# Nanobody recognition of a Chitinibacter cupin

The target is a cupin domain-containing protein from Chitinibacter.

Target sequence: MNTPTITHFQQAVPVSIDYPRPERLVSGNPQRQTWTHYESSDRQLSCGIWACEVGAWQIRFAADKEEFFCVISGKVCLHGADGSAVIVAAGEAAVIPAGFEGRFEVLEPVRKYFVVLDRAARG

Starting nanobody, numbered sequentially along its chain: QVQLVETGGGLVQAGGSLRLSCATSGFDLSKSLLGWYRQAPGKERELVASIYNERTILYADSVKGRFTISRDNAKNTISLEMNSLKPDDTAVYYCNIVPDRPGSRANWGQGTQVTVSS

Predicted complex (target, then binder):
Amino acid sequence: MNTPTITHFQQAVPVSIDYPRPERLVSGNPQRQTWTHYESSDRQLSCGIWACEVGAWQIRFAADKEEFFCVISGKVCLHGADGSAVIVAAGEAAVIPAGFEGRFEVLEPVRKYFVVLDRAARG
Amino acid sequence: QVQLVETGGGLVQAGGSLRLSCATSGFDLSKSLLGWYRQAPGKERELVASIYNERTILYADSVKGRFTISRDNAKNTISLEMNSLKPDDTAVYYCNIVPDRPGSRANWGQGTQVTVSS
């Protein structure tokens, strides 16, 4: 039986690099980088650091997925399908709720802490 | 009290040009995400262009190189210069402002019709 330990995000982890899917891309072709520092044993909770270049793409969260994030540096805007919009800058935090449909826009190159809960994940 | 009023729409032949203007009041344009959106009949509203500062200007791929967004902070005006217009550019065009402060929301104008004939 393994003793639980604290995960510090200064530990080196592999980076995952991707880009928005072409059919969802709105502007730019921003590179996205993900450092996943923690994933729970049931794989429902994941946490880490994410970075992204200036650009915009459509997002759709599944009904079982939601995300907390806190911006370390840079600035983003979350545009809802209802015409709403929320700017989140360095030192600020927000939640992307389950089922959210809209557009993620990076206004200044961004780094953020993220916590994703995906209740559909089961390992 | 805040206001956004679009002007400059109209009927134009393909290949022509139009300049849309959005008169604003109650906003600090230098501290806001500014944009133009459009909605054609039966389609969803889509981003055309946005400007946050001189280094953060985004265009939809379909208008890149033909449209230019600009702002005049002293005149409280957001503009969209549209060149080489195509029939597919036919839509109602809306200006949009998102103030850069916590808890702010998007603010929309009432729209101006642009019709491009072949």

Every structure and binding outcome described here is a computational prediction, not a measurement.

## Step 1: Y52E+P102K

The binder's Tyr52, in CDR2, hydrogen-bonds to target Lys75 and lies against Lys75, Leu107 and Glu108. Its Pro102, in CDR3, grazes target Glu92. Predicted affinity decreases sharply, and the starting design remains the current lead. No reliable binding mode emerges. Glutamate may miss the ring's broad contact and repel Glu108, though Lys102 could also contribute.

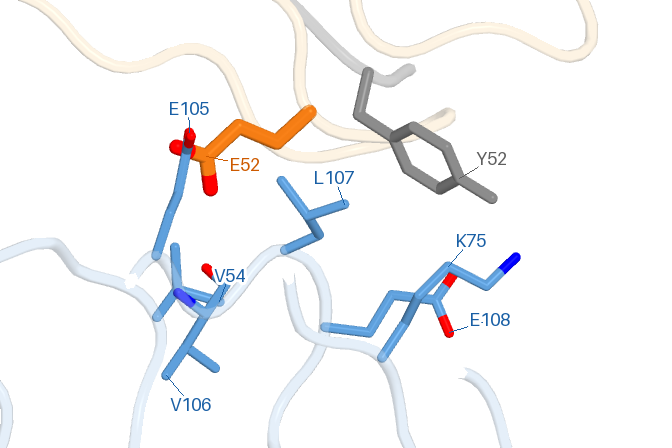
Y52E overlaid on the earlier pose near target Lys75, Leu107 and Glu108, with the old side chain gray, the new one orange and target residues blue. Throughout, dashed lines are the polar contacts of just the one model drawn; the discussion ignores those that don't recur across predictions.

## Step 2: L33Y+T56A+D100E

The binder's Leu33 (CDR1) rests on target Cys77 and Leu107, Thr56 (CDR2) hydrogen-bonds to the Leu107 backbone, and Asp100 (CDR3) forms a salt bridge with Lys75 while touching Ile87. The combination brings a large decrease in predicted affinity. Its placement is uncertain, but crowding by tyrosine and removal of the threonine hydroxyl are plausible costs.

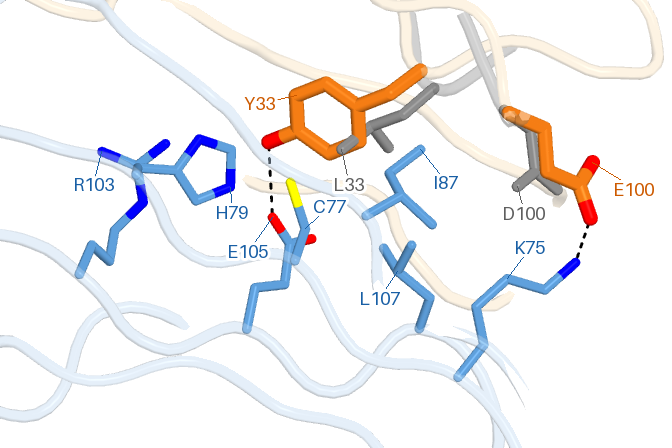
L33Y and D100E beside target Lys75, Cys77, Ile87 and Leu107.

## Step 3: N53G+S104D

The binder's Asn53 (CDR2) and Ser104 (CDR3) only brush target Glu108 and Ala85, respectively. Predicted affinity decreases steeply, with no dependable pose. Such faint original contacts do not explain the loss.

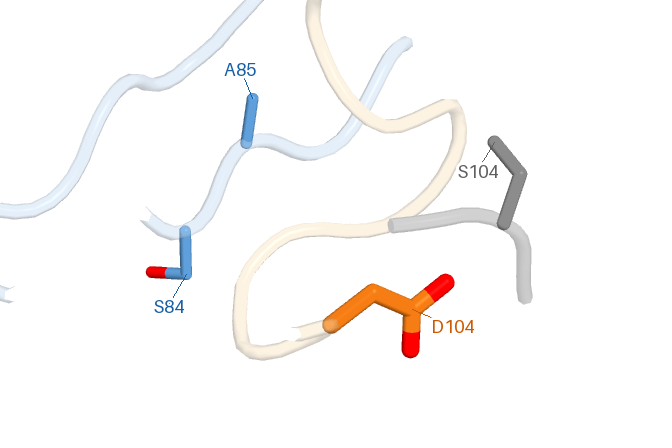
S104D overlaid on the earlier pose near target Ser84 and Ala85.

## Step 4: D100L+R101K+A106S

Within CDR3, Asp100 pairs with target Lys75, Arg101 has no persistent partner, and Ala106 sits against target Ser84. Predicted affinity is essentially unchanged, so the current lead stays. Leu100 lightly touches target Ile87 and Leu107, Lys101 grazes Ile87, and Ser106 hydrogen-bonds to the Gly83 backbone. The salt bridge appears dispensable, or else the new contacts offset its loss.

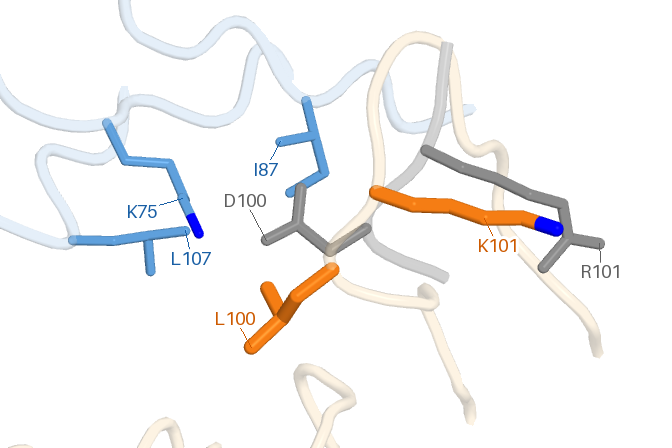
D100L and R101K near target Lys75, Ile87 and Leu107.

## Step 5: L33F+S104D

The binder's Leu33 contacts target Cys77 and Leu107, while Ser104 skims Ala85. A large decrease in predicted affinity follows, and the binder has no well-defined position. A rigid ring may fit poorly in leucine's place, but S104D also appears in step 3 and could account for both losses.

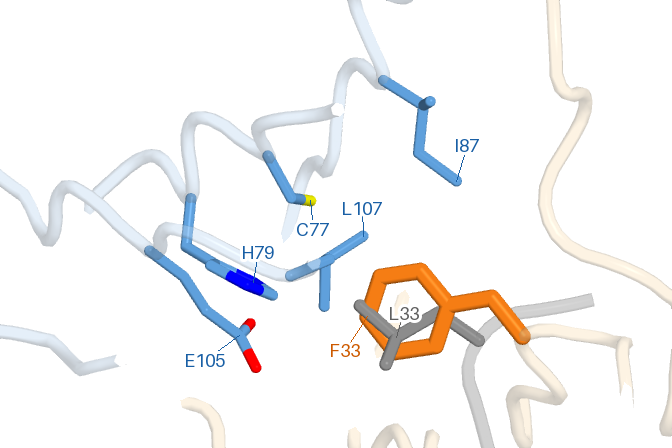
L33F among target Cys77, His79 and Leu107.

## Step 6: T56I+V98F

The binder's Thr56 touches target Leu107 and hydrogen-bonds to its backbone; Val98, in CDR3, lies on target Ala85 and Ile87. Predicted affinity decreases greatly, leaving no trustworthy contacts to inspect. Isoleucine cannot make threonine's side-chain hydrogen bond, and phenylalanine may be too large for valine's space.

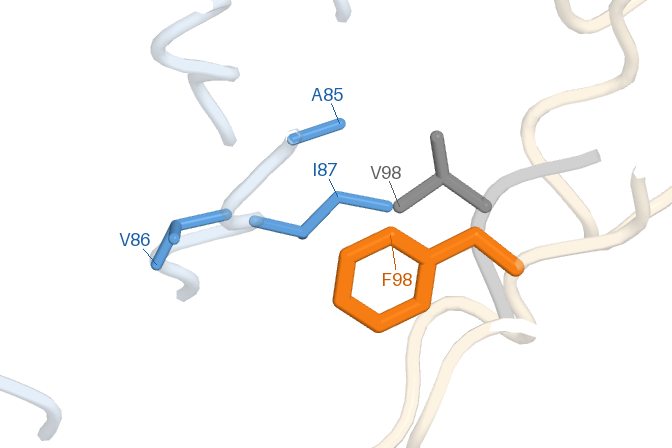
V98F beside target Ala85, Val86 and Ile87.

## Step 7: Y52L+P99L

The binder's Tyr52 spans target Lys75, Leu107 and Glu108, whereas Pro99, in CDR3, scarcely reaches Ile87. Here predicted affinity decreases, and the pose is unresolved. Leucine keeps nonpolar character at position 52 but lacks the flat ring and the hydroxyl that engages Lys75. That is a possible cause, although P99L cannot be excluded.

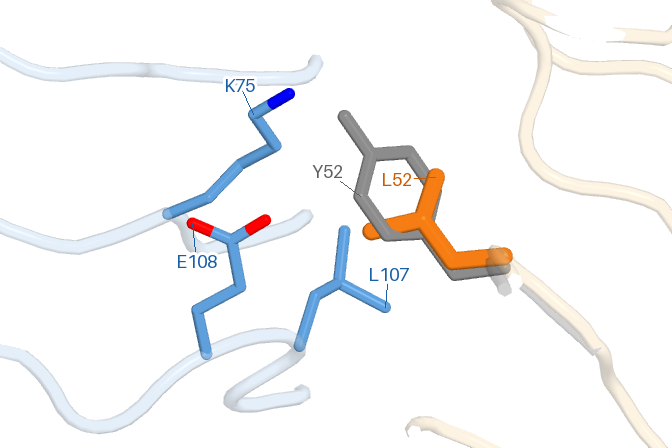
Y52L near target Lys75, Leu107 and Glu108.

## Step 8: S50L+R105M

The binder's Ser50, in CDR2, hydrogen-bonds to target Glu105, and its Arg105, in CDR3, makes glancing contact with target Ala85. The pair decreases predicted affinity substantially. No convincing complex is modelled. Leucine may leave the glutamate without a polar partner, while methionine removes a charge of uncertain importance.

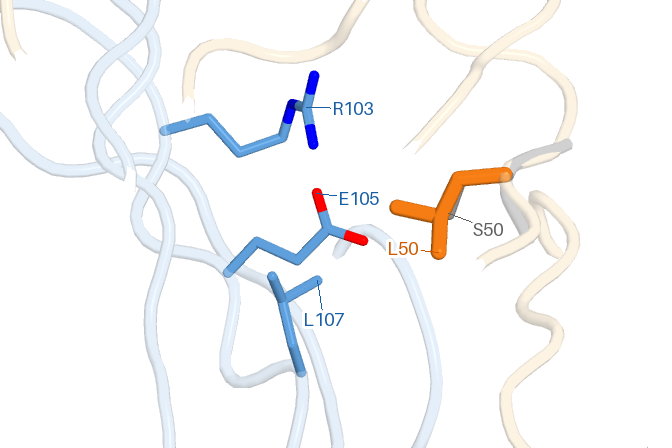
S50L overlaid on the earlier pose near target Arg103, Glu105 and Leu107.

## Step 9: L33H+D100F

The binder's Leu33 meets target Cys77 and Leu107, and Asp100 meets Lys75 and Ile87. Predicted affinity decreases markedly, and the arrangement of the partners is unclear. Step 4 tolerates losing the salt bridge, so ring bulk at either position, or histidine's polarity against a nonpolar patch, seems a likelier cause.

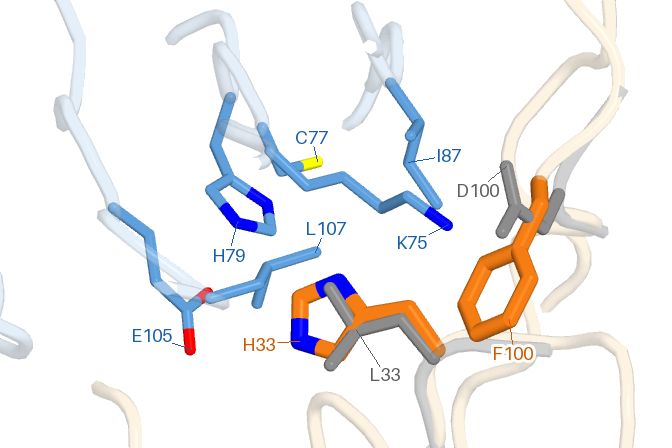
L33H and D100F overlaid on the earlier pose near target Lys75, Cys77, Ile87 and Leu107.

## Step 10: Y52D+Y59M

In CDR2, Tyr52 hydrogen-bonds to target Lys75, and Tyr59 uses its backbone to hydrogen-bond to target Ser27. The result is a large decrease in predicted affinity, without a credible pose. Methionine could in principle keep the backbone bond, which points toward position 52, where all three replacements lack tyrosine's ring and hydroxyl. None is tested alone, however.

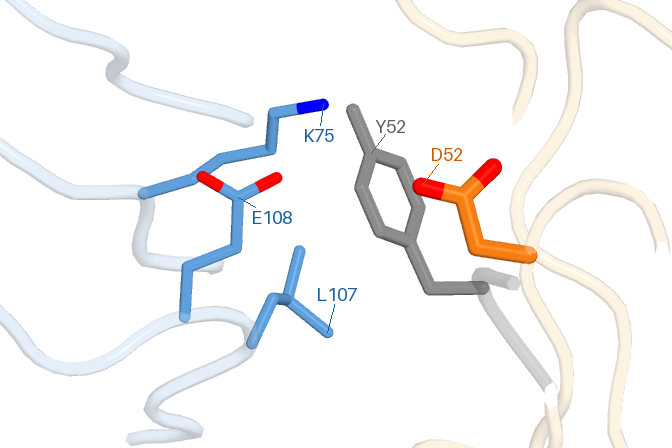
Y52D beside target Lys75, Leu107 and Glu108.

## Step 11: S50A+L58F

Two CDR2 residues share target Glu105: Ser50 hydrogen-bonds to it, and Leu58 leans on it and on target Ser27. Predicted affinity decreases heavily, and the binding geometry is uncertain. Like leucine in step 8, alanine lacks the hydroxyl, suggesting that polarity matters here more than size. Phe58 may also crowd the target.

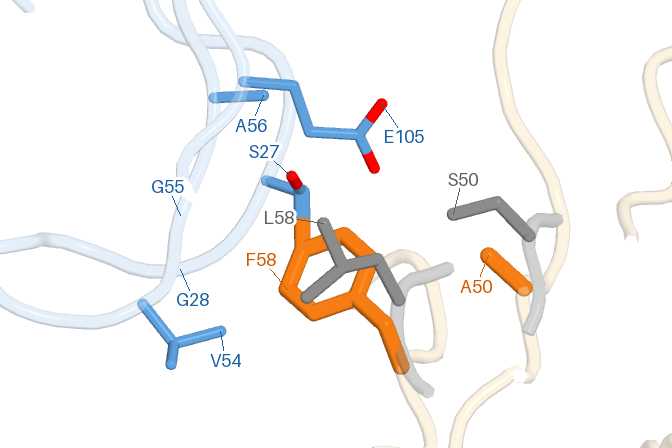
L58F and S50A near target Ser27, Val54, Gly55 and Glu105.

## Step 12: D100L+P102G

The binder's Asp100 contacts target Lys75 and Ile87, and Pro102 just reaches Glu92. Predicted affinity increases, and this variant becomes the current lead. Leu100 brushes target Ile87 and Leu107, Gly102 brushes Ile87 and Glu92, and the binder's Thr56 stops packing against Leu107.

These light contacts hardly explain the gain. Since D100L brings no net benefit with different partners in step 4, glycine may help by freeing the loop from proline's constraint, perhaps in concert with leucine.

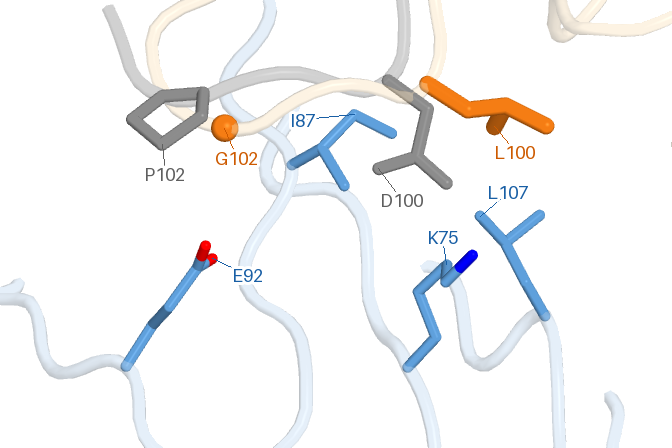
D100L and P102G near target Lys75, Ile87, Glu92 and Leu107.

## Step 13: V98I+A106G

In the current lead, Val98 rests on target Ala85 and Ile87, and Ala106 on Ser84. Predicted affinity decreases, so neither mutation is kept. Ile98 retains Ala85 but loses Ile87, while Gly106 gives up Ser84 and only skims Ala85. Reduced packing at both sites probably contributes, and another glycine may make CDR3 too mobile.

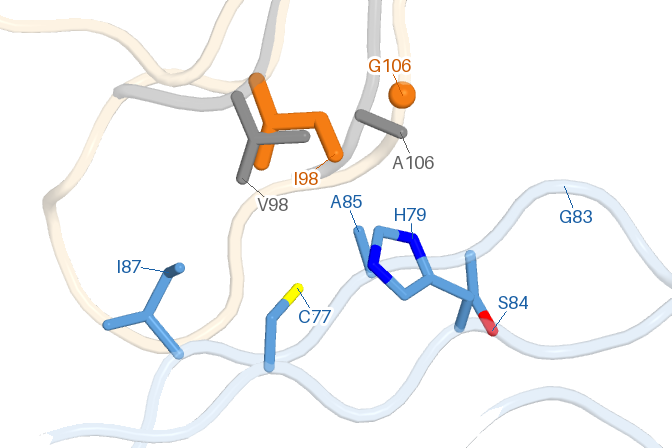
V98I and A106G beside target Ser84, Ala85 and Ile87.

## Step 14: P99A+G103N+A106S

The binder's Pro99 and Gly103 both graze target Ile87, and Ala106 lies against Ser84. Together the mutations increase predicted affinity, and all three pass into the current lead.

The pose shifts. Ala99 still grazes Ile87, and Asn103 lightly meets target Ala85 and Val86. More strikingly, the binder's Gly102, Ser104 and Ser106 form backbone-to-backbone hydrogen bonds with target Ile87, Ala85 and Gly83, respectively. The binder's Leu58 also reaches target Val54. In exchange, its Leu33 leaves Cys77, Val98 leaves Ile87, and framework Trp108 loses its hydrogen bond to Gly83.

The alternating bonds suggest that CDR3 now pairs antiparallel with a target strand, probably outweighing those losses. The earlier P102G makes sense in this light, since glycine has a backbone NH that proline lacks. No single mutation in this step can be credited.

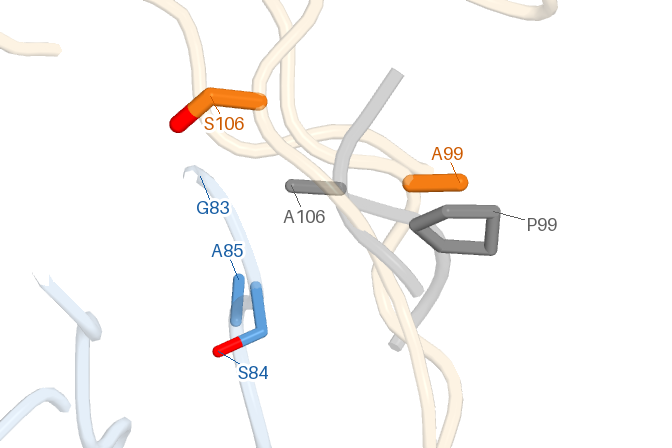
A106S and P99A near target Gly83, Ser84 and Ala85.

## Step 15: V98I+A99V

The binder's Val98 now rests only on target Ala85, and Ala99 brushes Ile87. With both enlarged, predicted affinity increases, and the variant becomes the current lead. Their contact partners stay the same, but in CDR2, Thr56 gains target Val54 and Leu58 gains Gly55 and Glu105.

Beta-branched side chains favor an extended backbone and may steady CDR3, seating the binder more closely. V98I accompanies a loss in step 13, so its effect may depend on the pose or the partner mutation.

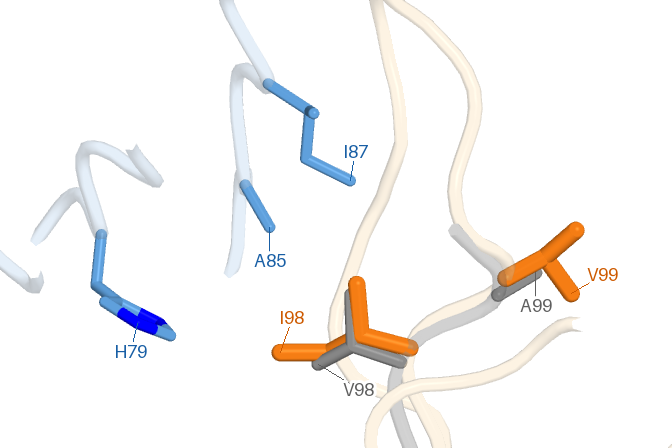
V98I and A99V near target His79, Ala85 and Ile87.

## What the target wants from a binder

The best design overall comes from step 15. It carries V98I+P99V+D100L+P102G+G103N+A106S, all in CDR3, with a confidently modelled interface and a large increase in predicted affinity over the start.

Final sequence: QVQLVETGGGLVQAGGSLRLSCATSGFDLSKSLLGWYRQAPGKERELVASIYNERTILYADSVKGRFTISRDNAKNTISLEMNSLKPDDTAVYYCNIIVLRGNSRSNWGQGTQVTVSS

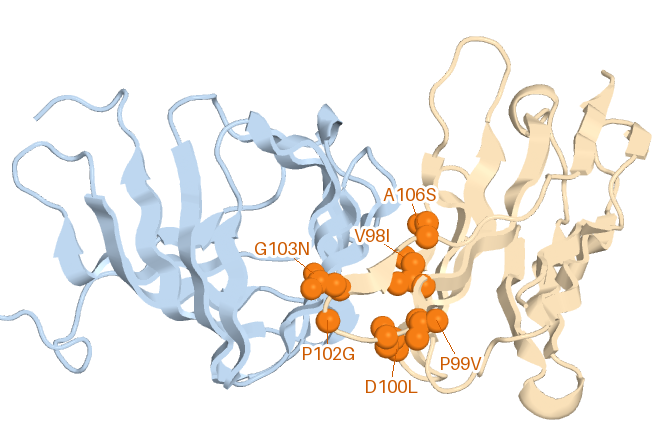
The final complex, with the target pale blue, the binder pale orange and side chains that differ from the start as orange spheres.

The predictions favor a CDR3 that pairs its backbone with the target strand from Gly83 to Ile87, through glycine at binder position 102 and serines at 104 and 106. Aliphatic side chains suit the strand's nonpolar residues, with the binder's Ile98 on Ala85 and Leu100 on Ile87. A salt bridge to target Lys75 appears unnecessary.

Elsewhere they favor retaining the original residues. The binder's Tyr52 covers target Leu107 and hydrogen-bonds to Lys75 and Glu108, while framework Tyr37 hydrogen-bonds to Arg103. Its leucines at 33, 47 and 58 pack against target Leu107, Val26 and the surface around Val54, respectively. Its Thr56 also meets Val54, and the Tyr59 backbone bonds to target Ser27.

The predictions disfavor variants with rings at binder positions 33, 58, 98 or 100, aspartate at 104, glycine at 106, or no hydroxyl at 50, 52 or 56. These cautions are tentative, because each comes from combined mutations made before the pose shifts.